The target is NAD(P)H:quinone oxidoreductase from Pseudoalteromonas.

Here is its sequence: MSLNIVVLYHSSHGSVEAMAHEIAESIEQQGATALLRTFVKRQAHDIVISKDDLIHCDGLAFGTPTRFGMMASQAKSFWETTSDLWLKGQLIDKPACVFSSSSSMHGGNEATLLNLSLPLLHHGMMLLGVPYDVPELLSTETGGTPYGATHVAGTNNSNVLSKDEMKICHSVGKRLAQIASKLQ

And here is the minibinder we start from: SKEEEARDAAATAEAREELKEAIKQLKKVLASPGNSKDKKDEIIELKRLIKLKKFALREYKRRKEARQ

The predicted pose of the binder on its target:
Amino acid sequence: MSLNIVVLYHSSHGSVEAMAHEIAESIEQQGATALLRTFVKRQAHDIVISKDDLIHCDGLAFGTPTRFGMMASQAKSFWETTSDLWLKGQLIDKPACVFSSSSSMHGGNEATLLNLSLPLLHHGMMLLGVPYDVPELLSTETGGTPYGATHVAGTNNSNVLSKDEMKICHSVGKRLAQIASKLQ
Amino acid sequence: SKEEEARDAAATAEAREELKEAIKQLKKVLASPGNSKDKKDEIIELKRLIKLKKFALREYKRRKEARQ
Repeated sequence: MSLNIVVLYHSSHGSVEAMAHEIAESIEQQGATALLRTFVKRQAHDIVISKDDLIHCDGLAFGTPTRFGMMASQAKSFWETTSDLWLKGQLIDKPACVFSSSSSMHGGNEATLLNLSLPLLHHGMMLLGVPYDVPELLSTETGGTPYGATHVAGTNNSNVLSKDEMKICHSVGKRLAQIASKLQ
Repeated sequence: SKEEEARDAAATAEAREELKEAIKQLKKVLASPGNSKDKKDEIIELKRLIKLKKFALREYKRRKEARQ
């Protein structure tokens, strides 16, 4: 059976959505199915996450913009509804990774990645970082990071993903799909 | 369920219309004069939007087929 990997995100201005799309494309390049999901429906192409999506997924990529070093409120609200999944251990041992975007280089991307990881660890998921055999991780002067992919969107969210940021997003999706496959 | 089918059908129709408009806009931008950074960035963003709508349409199709 084909692997299903959920790419779950919130995006206010399109930056996190661009990252989610690049991650999803790299997942599909590995032969898995990427399921793009949002927390609320804001655009016609948004498909809102269900608990069944999480229960049946083989891996999760989870991303929001930086909000004072924390996840977006829409994501927090969703995770607060998941105590039933937690009690039943529905997500235990599933691989997961996190991604985020900020308007500035020091806008709290890495702090937000750590905040995004907290509900995943409470659910018993296996958290994946970005390993240093990804050469862009050392050379990037834009987003990174070993904790997960990030984007520095700039003033008025005017920056598109840099070449390095795109390659790091692709490495994230590739690794998530490969680890999910090995865990089958 | 019949309710889930109806929601998916409505979302499919809406996404198809938005895909057509995004392709139309991309063609318009490609035909415009110049090679400014703003034009290049708009092309990148429109191509991404088109792919996102195609992702959604594929998924609605797979969900419909699974119900059969």

Every structure and binding effect we discuss is computed rather than measured.

We begin with T12V, which is predicted to leave binding essentially unchanged against the reference, our best design so far. Position 12, on the binder's first helix, makes no lasting contact with the target as either threonine or valine. The starting design remains the reference.

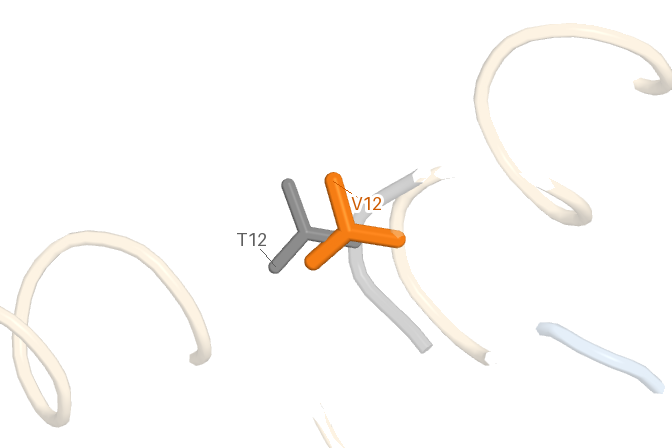
T12V, with the old side chain gray and the new one orange; target residues are blue in these close-ups, but none is near enough to appear here. The close-ups each come from a single predicted structure, whose polar contacts are dashed; some don't hold up in repeat predictions, and the text doesn't count them.

Round two is E59M, and this variant is predicted to be a far weaker binder than the reference. E59, on the binder's second helix, forms a salt bridge with target R37 and rests against target I47. With methionine, the binder cannot be placed reliably. Methionine offers reach but no charge, so losing the salt bridge is the likely cause.

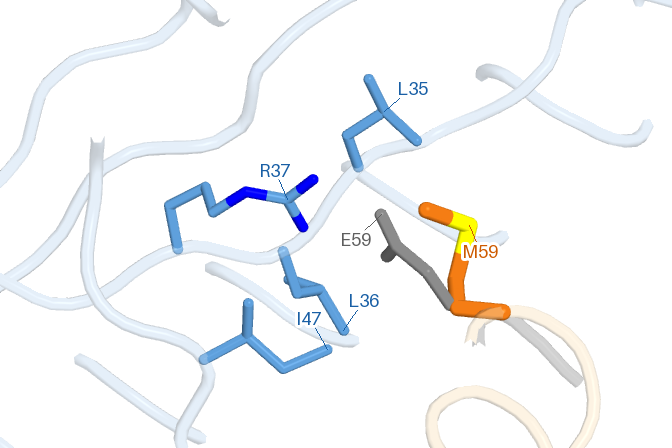
E59M laid onto the reference pose, beside target L35, L36, R37 and I47.

In round three, L52T is computed to be a strongly affinity-reducing change. The binder's leucine lies against target E17, H21 and H45. Threonine keeps the histidines but no longer reaches the glutamate. Elsewhere, binder K51 leaves target H21, while binder I44 and R63 meet target V160 and I47, respectively. A short, polar side chain probably fills this space poorly, and leucine stays.

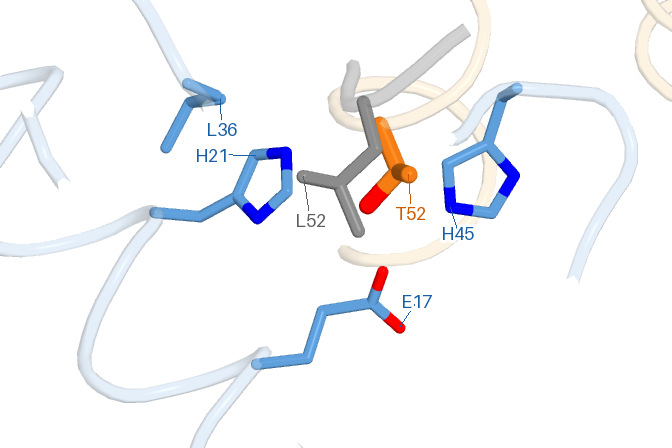
L52T among target E17, H21, L36 and H45.

Round four combines A15G, E45D and E59V, which together sharply reduce predicted binding. In the reference, binder A15 and E45 only graze target A44 and V160, respectively, while binder E59 pairs with target R37. The variant has no dependable bound arrangement, and we discard it. Losing that charge pair again is a plausible cause, but glycine can also destabilize a helix, and we cannot separate the effects.

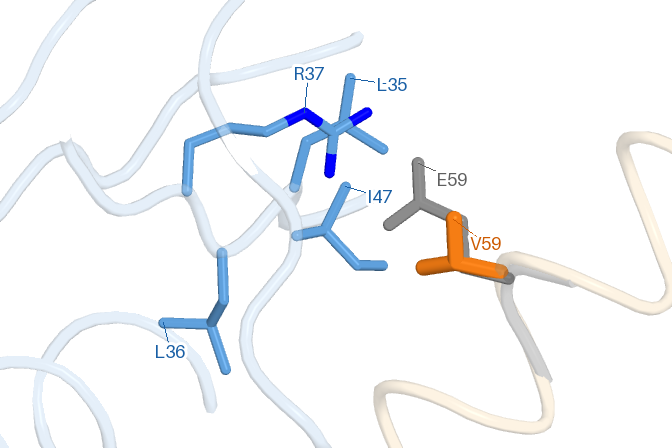
E59V laid onto the reference pose, with target L35, L36, R37 and I47.

Round five brings E17K in the binder, and its affinity is estimated to be higher than that of the reference. Neither side chain holds a steady contact with the target, so the contacts do not explain this. A longer-range electrostatic effect is conceivable, since the target site carries several acidic residues. E17K is carried forward in the new reference.

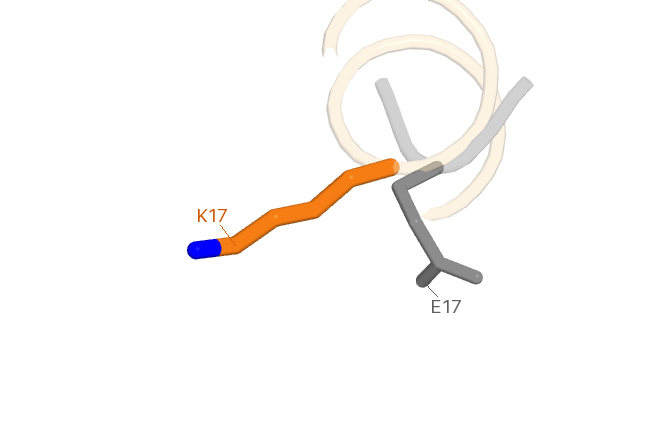
Binder mutation E17K, with no target residue close enough to draw.

Round six is R48V, which is predicted to leave us with a poorer binder than the reference. Arginine and valine both touch target A18 and H21, so the contact partners alone give no explanation. Valine does give up length and positive charge, and it is less comfortable in a helix. We keep arginine.

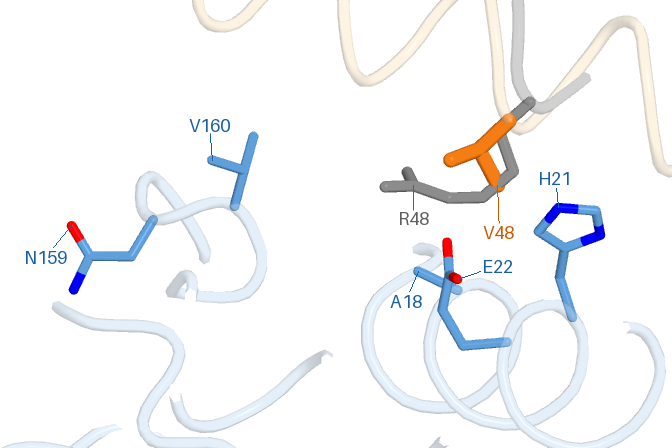
R48V near target A18, H21, E22, N159 and V160.

In round seven, the R58K variant is modelled as a weaker binder than the reference. Binder R58 forms a salt bridge with target E28, and so does the lysine. Charge alone, then, seems insufficient. Perhaps arginine's broad guanidinium group offers better hydrogen-bonding geometry. The reference stands.

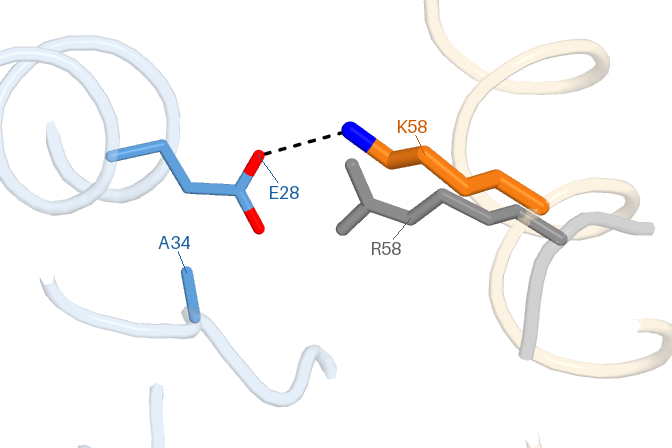
R58K beside target E28 and A34.

Round eight, R48F, is computed to be a heavily affinity-reducing change. Where the binder's arginine lay along target A18 and H21, phenylalanine yields no trustworthy complex, so we have no new contacts to inspect. A rigid, uncharged ring may be a poor substitute for a flexible, charged chain, and we set it aside.

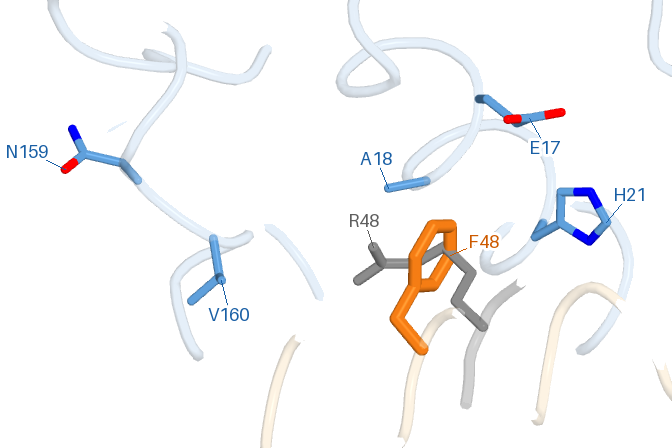
R48F with target E17, A18, H21, N159 and V160.

In round nine, R48Y greatly reduces predicted binding. Notice that tyrosine preserves the contacts with target A18 and H21, and even leans on target E22 and hydrogen-bonds to it. Added contacts need not mean a better design. Valine, phenylalanine and tyrosine all remove a flexible, positive side chain near that glutamate, which may be their shared problem. Binder R48 stays.

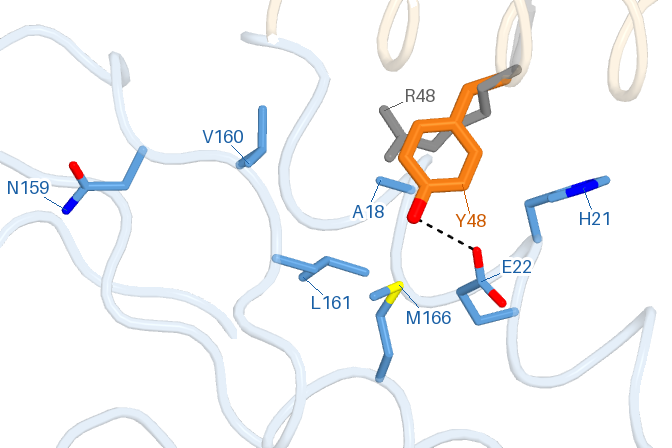
R48Y among target residues including A18, H21, E22 and V160.

Round ten is E18Y, whose affinity is estimated to be far lower than that of the reference. Binder E18 just brushes target A44, and tyrosine finds no lasting partner. Such a small contact change hardly accounts for so large a drop. We retain the glutamate.

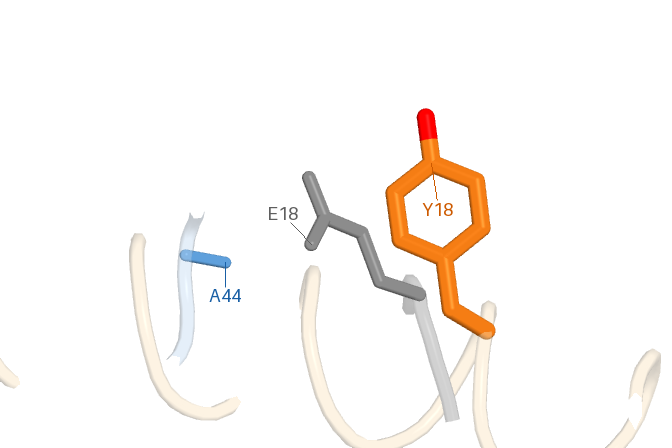
E18Y next to target A44.

Round eleven makes E14I, D41H and R58E together, and they are predicted to leave a poorer binder than the reference. Binder positions 14 and 41 still touch target A44 and V160, respectively. Position 58, however, loses its salt bridge to target E28, and binder L52 slips away from target H45. Putting an acid opposite an acid is the natural suspect, though this round does not isolate it. None of these mutations is kept.

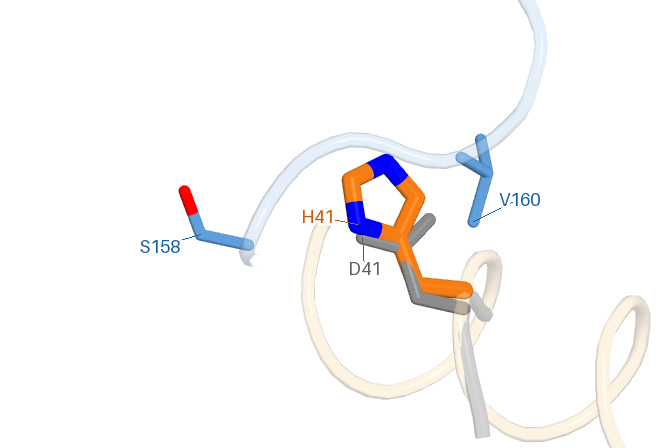
D41H beside target S158 and V160.

In round twelve, the variant with D41V, I44G and Y60I is expected to be a much weaker binder than the reference. Beforehand, binder D41 and I44 sit against target V160, while binder Y60 lies on target I47 and hydrogen-bonds to target K41 and the backbone of target D46. Afterwards, the binder's placement is uncertain. Glycine removes a packing side chain and isoleucine lacks tyrosine's hydroxyl, so several losses may add up. The reference is unchanged.

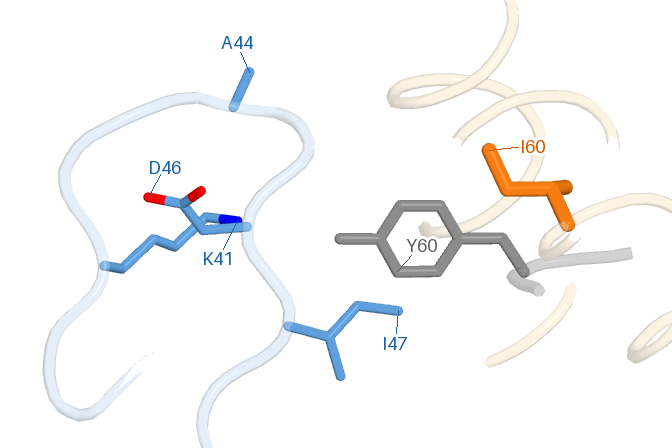
Y60I laid onto the reference pose, near target K41, A44, D46 and I47.

Round thirteen, K53T, is computed to be an affinity-enhancing change. The binder's lysine both touches and hydrogen-bonds to target H45, whereas threonine scarcely reaches it. But consider the first helix: binder E18 now hydrogen-bonds to that histidine and settles against target A44, and binder E14 gains a salt bridge with target K41. The shorter side chain may make room for that helix to engage. K53T joins E17K in the reference.

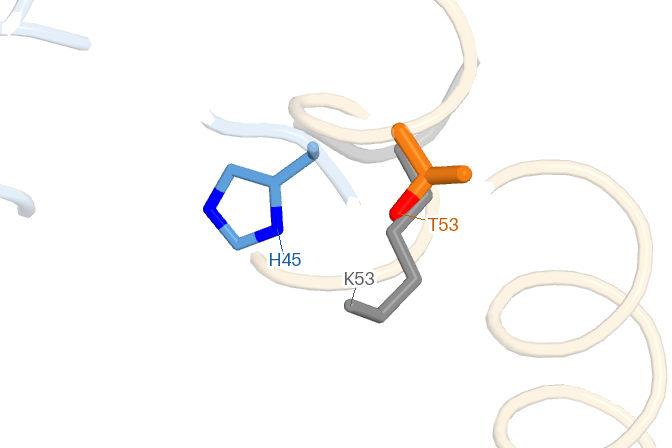
K53T beside target H45.

In round fourteen, F55M does not appreciably alter predicted binding. The binder's phenylalanine covers target A24, E28 and L36, while methionine keeps only L36. This suggests that hydrophobic contact with that leucine provides much of what phenylalanine contributes. With no clear gain, the reference keeps F55.

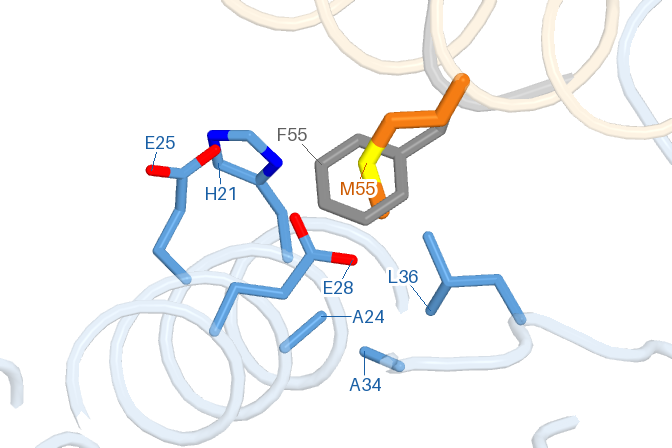
F55M among target H21, A24, E25, E28, A34 and L36.

Round fifteen combines A15V, Q25K and F55Y, and the variant's affinity is estimated to be higher than that of the reference. Binder V15 rests against target A44, which alanine only skimmed. Binder Y55 keeps the ring's contacts with target A24, E28 and L36 and adds a hydrogen bond to target E25. Binder position 25 has no steady partner before or after.

Meanwhile, binder E18 and R58 gain hydrogen bonds to the backbones of target H45 and A34, respectively, and binder E14 lets go of target K41 and A44. The fuller packing and the new hydroxyl are both plausible contributors, but no single mutation can take the credit. All three are kept.

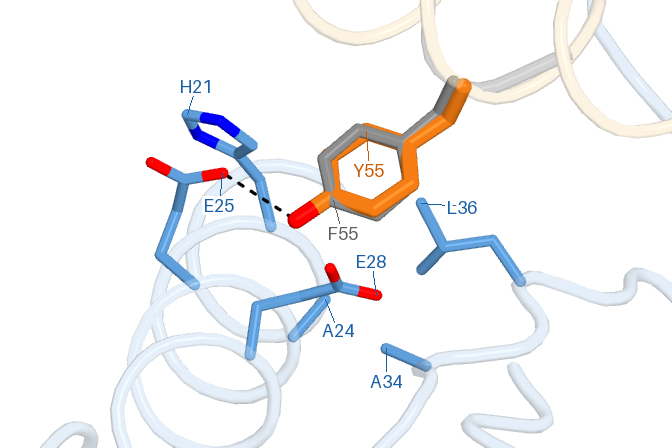
F55Y among target H21, A24, E25, E28, A34 and L36.

That gives us the best design overall, carrying A15V, E17K, Q25K, K53T and F55Y. It is predicted to bind far better than the starting design, and its interface is modelled with confidence.

Here is its sequence: SKEEEARDAAATAEVRKELKEAIKKLKKVLASPGNSKDKKDEIIELKRLIKLTKYALREYKRRKEARQ

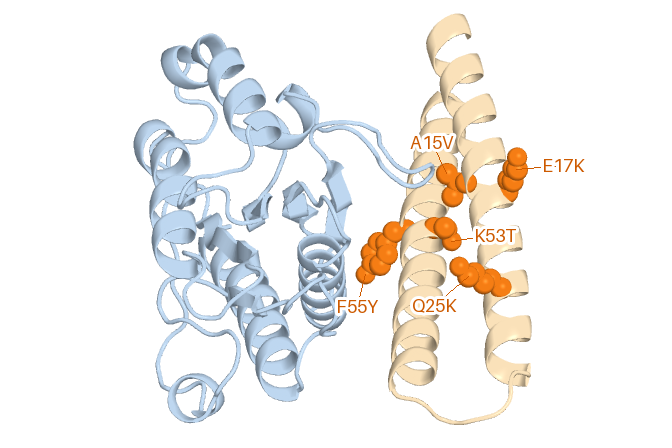
The whole final complex, with the target pale blue, the binder pale orange and the side chains that differ from the start as orange spheres.

So what does this target want from a binder? The predictions favor a second helix that meets the target's charges with opposite ones. That means glutamate at binder position 59 for target R37, arginine at 58 for target E28, and arginine at 48, which in the final model forms a salt bridge with target E22 and a hydrogen bond with target H21. Between them, they favor leucine at binder position 52 against target E17, H21 and H45, and a large side chain at 55 over target L36. The best design uses tyrosine there, reaching target E25, and retains binder Y60 against target I47.

Around target A44 and H45, the predictions favor threonine over lysine at binder position 53, with glutamate at 18 to hydrogen-bond to the histidine. Valine at binder position 15 fits there too, though its support comes only from a combination. Away from the contacts, lysine is preferred to glutamate at binder position 17, for reasons that remain unclear.

As for what to avoid in the binder, the predictions argue against removing the charge at 59, putting valine or an aromatic ring at 48, shortening 52 to threonine, placing tyrosine at 18, and exchanging the arginine at 58, even for lysine.